# A helical minibinder against a MarR-type protein

The starting design is a 73-residue minibinder that lays two helices and their connecting loop against an HTH marR-type domain-containing protein from Actinomycetes. All structures and binding changes here come from computation, not observation.

Target: MGERNKHEAGDHQDPTGDEAGVRELAQAADRLFYAMRRSRAATVGRSGAGLSMAQLTLLEPLSEDAGGDGLPVGKLAAVAEVSVPTATRMLKQLEAAGMVTRQRSPHDDRQVLVRLTADGADRLAAMRTELRARQSEALAHFTPLERRELAAQLQRLAGVIGDTVPRPGGRQTGQR

Starting binder: SSGLSKKEKKTIRYRRQMATLMSIIKRALDMAEELENDPNLPYTELWLMMLGIAIVIIAALKLIKKVKKKYNQ

Binder helix 1 runs along the target from Pro15 to Arg40, mixing hydrophobic packing with salt bridges. Helix 2 begins near target Leu51 and Leu131 and runs back toward target Asp18. Replacements always refer to the binder, and each variant is built on and compared with the current lead, initially this design.

## p.Ala59Ser and p.Gln73Ser

Problem: Do these replacements, in helix 2 and at the C-terminus, cost us any binding?

Solution: No, predicted binding holds, and the lead is unchanged. Ser59 rests against target Leu25 as alanine does, so a small polar side chain seems tolerated. Neither residue at position 73 touches the target consistently.

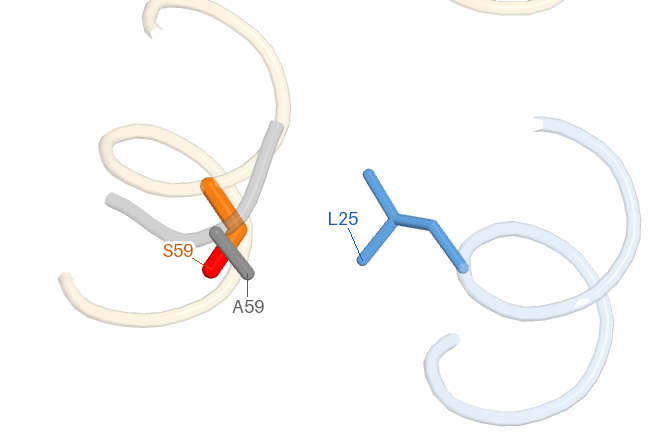
p.Ala59Ser beside target Leu25, with the old side chain gray, the new one orange and target residues blue. These views use one predicted model apiece and draw its polar contacts as dashes; only those that persist from model to model count as bonds in the text.

## p.Glu34Gln and p.Lys70Arg

Problem: Would this pair, one in each helix, count as affinity-maturing?

Solution: No, predicted affinity stays flat, and neither is kept. Neutral Gln34 trades salt bridges with target Arg37 and Arg40 for a hydrogen bond to Arg40. Arg70 preserves the positive charge and the salt bridge to target Asp18.

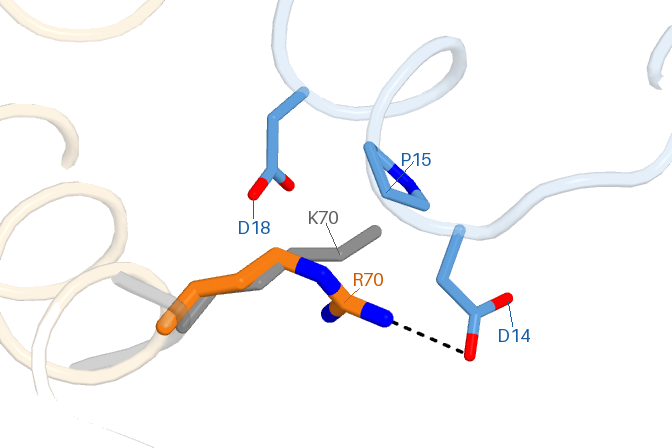
p.Lys70Arg near target Asp14, Pro15 and Asp18, with the old binder overlaid on the new pose.

## p.Leu21Tyr and p.Glu45Thr

Problem: Does this pair, in helices 1 and 2 respectively, do anything to binding?

Solution: Not really; it is predicted to be neutral and is set aside. The larger Tyr21 reaches target Leu25 as well as Val22, while Thr45 hydrogen-bonds to target Arg134 where glutamate forms a salt bridge. A gain and a loss may cancel.

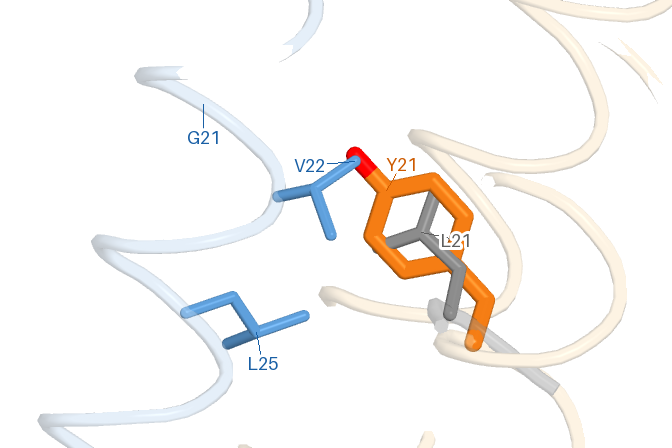
p.Leu21Tyr with target Gly21, Val22 and Leu25.

## p.Met49Tyr and p.Ile58Thr

Problem: Is there a binding penalty for these helix 2 replacements?

Solution: None is predicted, and the lead stays. Tyr49 keeps methionine's packing on target Met36 and Arg40 and adds a hydrogen bond to Ser39. The smaller Thr58 retains target Gln153 but loses Leu154, and binder Glu45 loses its salt bridge.

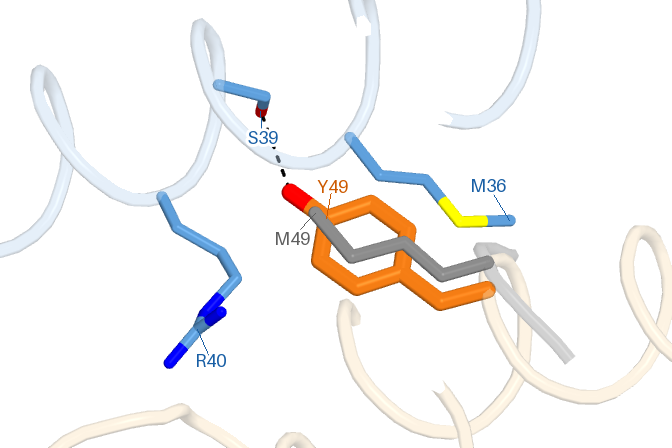
p.Met49Tyr with target Met36, Ser39 and Arg40.

## p.Asp38Glu and p.Ile55Met

Problem: Do these replacements, in the loop and helix 2, mature affinity?

Solution: No, computed affinity is level, so we leave them behind. The longer Glu38 reaches target Val44 and still touches Arg40, but without aspartate's salt bridge. Met55, hydrophobic like isoleucine, stays against target Phe142.

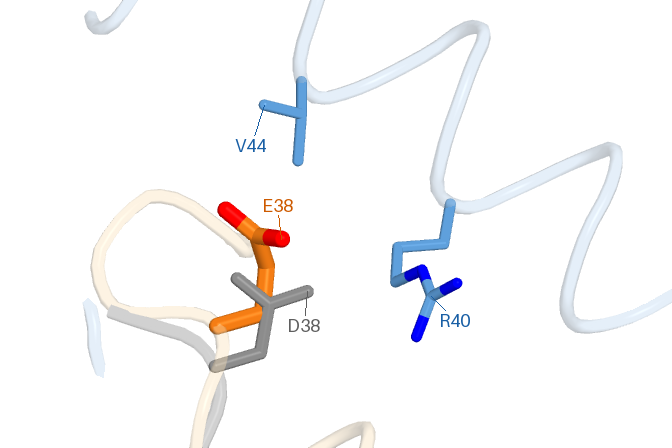
p.Asp38Glu with target Arg40 and Val44.

## p.Tyr43Val and p.Leu46Met

Problem: Does this pair at the start of helix 2 affect binding at all?

Solution: Hardly, by prediction, and the lead stands. Val43 preserves the main-chain hydrogen bond to target Leu51 and the packing on Met53 and Leu56, exchanging Leu131 for Met127. Met46 meets target Met53 as leucine does. A ring at position 43 appears dispensable.

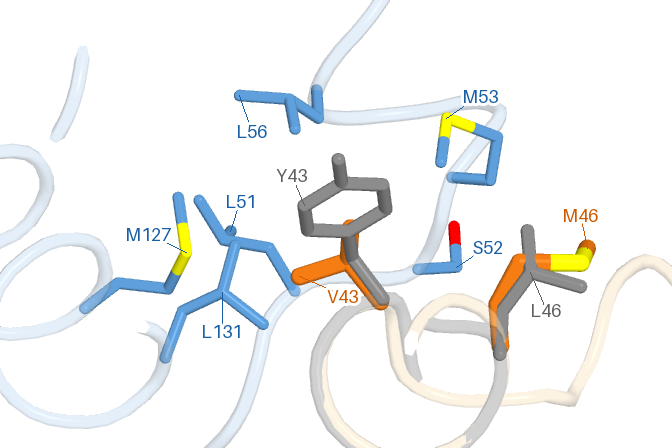
p.Tyr43Val and p.Leu46Met among target Leu51, Met53, Leu56, Met127 and Leu131.

## p.Ile24Phe

Problem: Does an aromatic ring here in helix 1 cost us binding?

Solution: No, modelled binding holds, and isoleucine stays. Both side chains lie against target Leu25 and Ala26. The ring finds no new partner, while binder Ala28 and Met31 lose some packing.

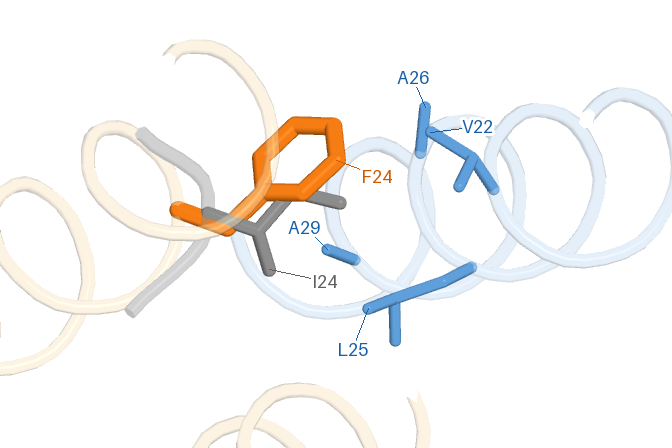
p.Ile24Phe with target Val22, Leu25, Ala26 and Ala29.

## p.Thr44Tyr

Problem: Would this replacement early in helix 2 be considered affinity-maturing?

Solution: Yes, it matures predicted affinity, and this variant becomes the current lead. Threonine touches target Met127, Glu130 and Leu131; tyrosine lies further along that helix, on Leu131, Arg134 and Gln135. Its ring plausibly suits both the leucine and the long stems of the polar side chains. Binder Trp47 also shifts from target Leu131 to Leu139.

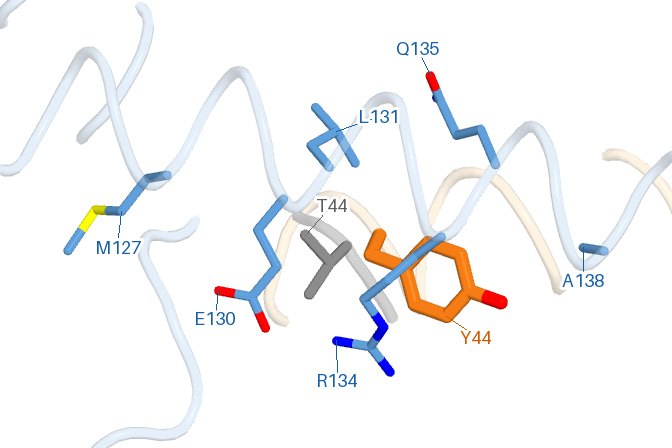
p.Thr44Tyr with target Met127, Glu130, Leu131, Arg134 and Gln135.

## p.Gly52Pro and p.Leu63Ala

Problem: Do these replacements within helix 2 do anything to binding?

Solution: Yes, they greatly weaken predicted binding and are dropped. Pro52 packs against target Leu32 and Met36, which glycine only grazes, but proline lacks the amide hydrogen a helix needs. Ala63 gives up most of leucine's contact with target Val22 and Leu25. Helix distortion, lost packing or both could be responsible.

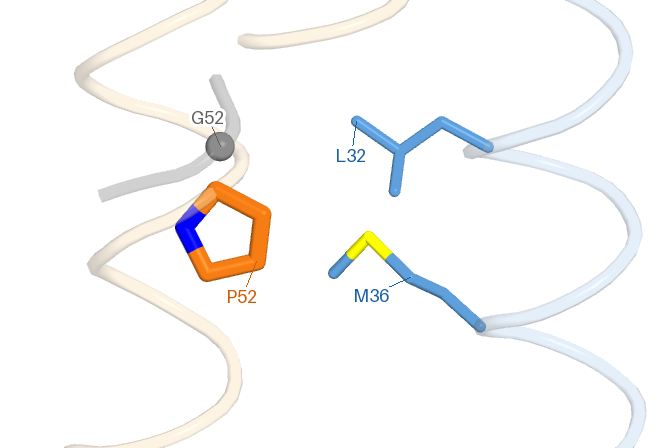
p.Gly52Pro with target Leu32 and Met36.

## p.Arg13Leu

Problem: Do we lose binding by removing this charge from helix 1?

Solution: No loss is predicted, and the lead is unchanged. Leucine still touches target Glu19 but cannot form the salt bridge arginine makes in the lead. That ion pair apparently contributes little.

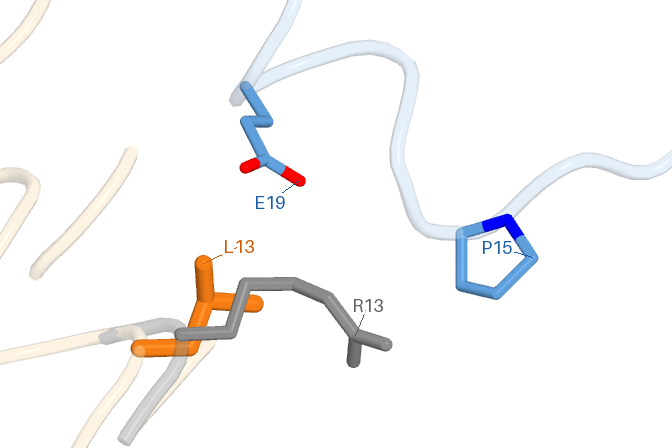
p.Arg13Leu with target Pro15 and Glu19.

## p.Tyr44Asn and p.Ile58Thr

Problem: Is this helix 2 pair affinity-maturing?

Solution: No, it erodes predicted affinity and is discarded. The short Asn44 only brushes target Leu131 and Arg134 and misses Gln135. Thr58 keeps isoleucine's contact with target Gln153 and appeared earlier in a neutral pair, so losing the ring is the likelier cause, though that is not isolated here.

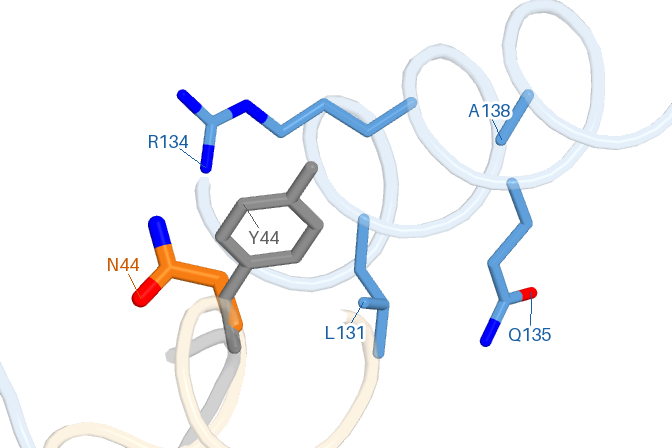
p.Tyr44Asn with target Leu131, Arg134, Gln135 and Ala138.

## p.Met31Lys and p.Glu34Val

Problem: Does this pair late in helix 1 make any difference to binding?

Solution: Yes, it strengthens predicted binding, and both replacements enter the current lead. Lys31 keeps methionine's contact with target Phe33 but loses Met36 and Arg37. Val34 gives up the salt bridges to target Arg37 and Arg40, scarcely reaching the latter. These contacts do not explain the gain, and neither replacement can be credited alone.

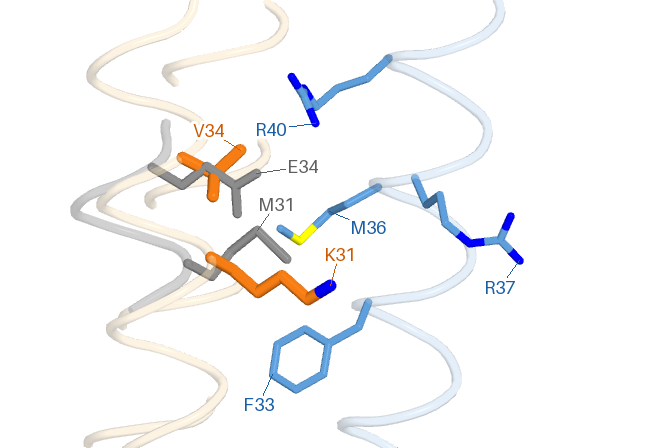
p.Met31Lys and p.Glu34Val with target Phe33, Met36, Arg37 and Arg40.

## p.Tyr44Trp

Problem: Does a larger ring at this helix 2 position cost us anything?

Solution: Yes, a great deal of predicted binding is lost, so tyrosine stays. Tryptophan keeps target Leu131 and Arg134 but meets Ala138 instead of Gln135. Binder Glu45 loses its salt bridge to target Arg134, and binder Ile55 leaves target Phe142, suggesting that the bulk displaces the helix.

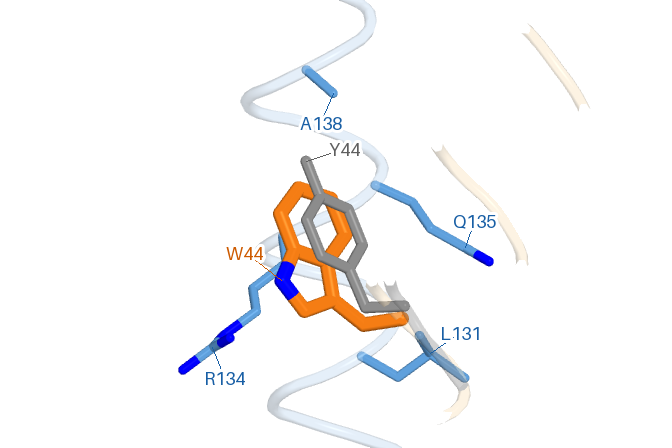
p.Tyr44Trp with target Leu131, Arg134, Gln135 and Ala138.

## p.Tyr43Leu and p.Ile58Leu

Problem: Would these leucines in helix 2 mature affinity?

Solution: No, computed affinity falls, and neither is kept. Leu43 retains target Leu56 and Leu131 but loses Met53 and the main-chain hydrogen bond to Leu51, while binder Pro42 leaves target Ala49 and Gly50. Leu58 still touches target Gln153. Valine at 43 preserved that bond in a neutral variant, so backbone placement may matter more than the ring, although Leu58 could contribute.

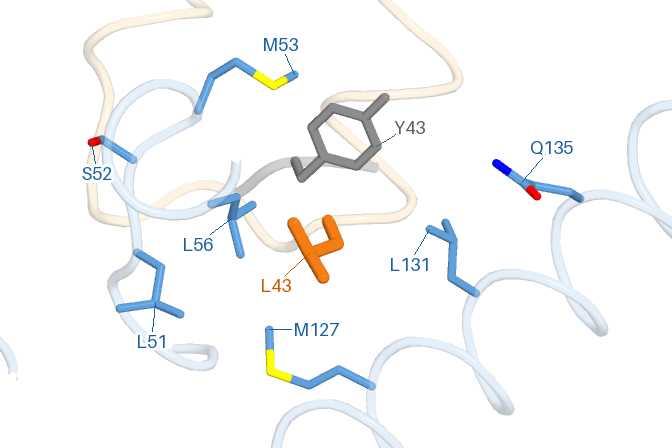
p.Tyr43Leu with target Leu51, Met53, Leu56 and Leu131.

## p.Gln17Met

Problem: Does this helix 1 replacement change binding at all?

Solution: Not really; the prediction is neutral, and glutamine stays. Methionine keeps target Glu19 and Val22 and adds Asp18. A nonpolar side chain probably gains little from touching an acidic patch.

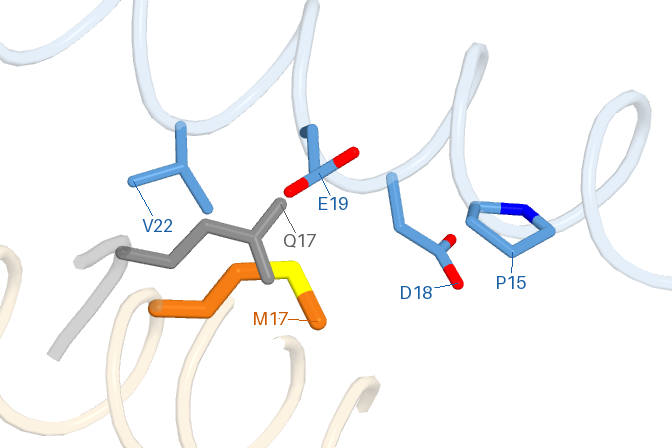
p.Gln17Met with target Pro15, Asp18, Glu19 and Val22.

## p.Lys70Ser

Problem: Does shortening this side chain late in helix 2 cost us binding?

Solution: No, predicted binding holds, and the lead stands. A hydrogen bond to target Asp18 takes the place of the salt bridge, so positive charge seems optional here.

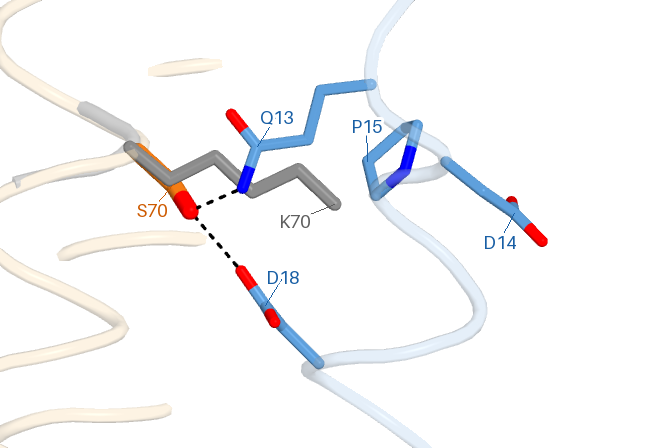
p.Lys70Ser with target Gln13, Asp14, Pro15 and Asp18.

## p.Tyr44Glu

Problem: Would an acid at this helix 2 position be affinity-maturing?

Solution: No, it erodes modelled affinity and is dropped. Glutamate touches target Arg134 without forming a salt bridge, and loses Leu131 and Gln135. Opposite charge apparently cannot substitute for tyrosine's fit.

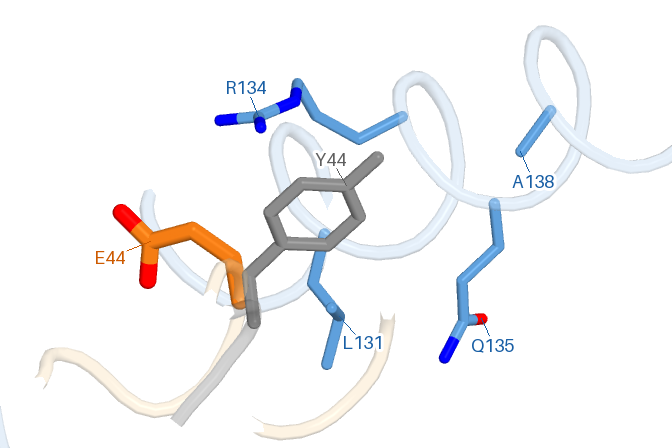
p.Tyr44Glu with target Leu131, Arg134, Gln135 and Ala138.

## p.Arg27Met and p.Pro39Asp

Problem: Do these replacements, in helix 1 and the loop, do anything to binding?

Solution: Yes, they strengthen predicted binding, and both join the current lead. Met27 gives up arginine's salt bridge to target Asp30 and most of its packing on Phe33. Where proline only grazes target Ser52, Asp39 makes a hydrogen bond to it involving the backbone and also packs against Met90. A better-seated loop is a plausible cause, but neither replacement is tested alone.

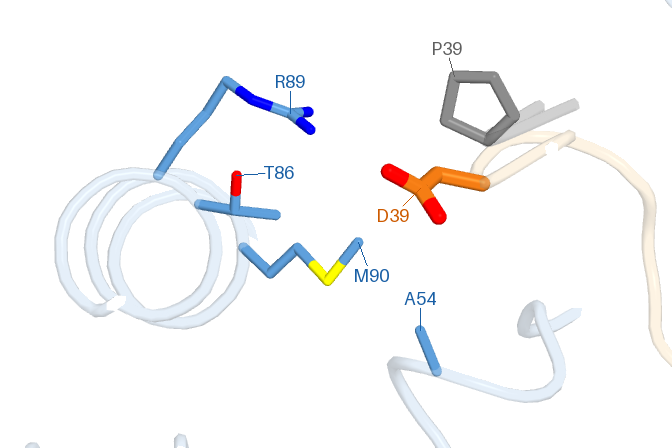
p.Pro39Asp with target Ala54, Thr86, Arg89 and Met90.

## The best design and what the target wants

The best design carries p.Arg27Met, p.Met31Lys, p.Glu34Val, p.Pro39Asp and p.Thr44Tyr. It is predicted to bind far better than the start, with a confidently modelled interface.

Final binder: SSGLSKKEKKTIRYRRQMATLMSIIKMALDKAEVLENDDNLPYYELWLMMLGIAIVIIAALKLIKKVKKKYNQ

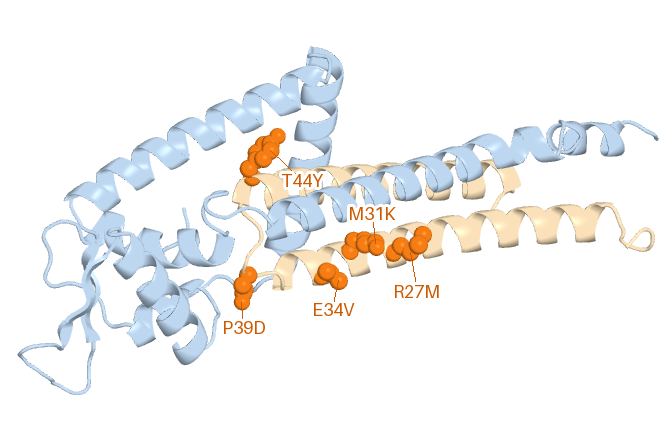
The final complex, with the target pale blue, the binder pale orange and side chains that differ from the start as orange spheres.

The predictions favor tyrosine at binder position 44, lying across target Leu131, Arg134 and Gln135; threonine, glutamate and especially tryptophan fare worse, as does a variant with asparagine. Just before it, they favor a backbone held close to the target, with Tyr43 (or valine) bonded to target Leu51 and Asp39, introduced alongside Met27, bonded to target Ser52.

Hydrophobic side chains carry much of the remaining modelled interface: binder Leu21, Ile24 and Leu63 on the target's Val22–Ala26 stretch, Met49 and Ile53 on target Met36, Trp47 on target Leu139, and Ile55 on target Phe142. Extra bulk at 21, 24 or 49 brings no predicted gain in the variants tried.

Salt bridges from binder positions 13, 27, 34 and 70 appear expendable, and the predictions favor Lys31 with Val34 for reasons the contacts leave open. They argue against excess bulk at 44, against the leucine pair at 43 and 58, and strongly against combining proline at 52 with a shortened side chain at 63.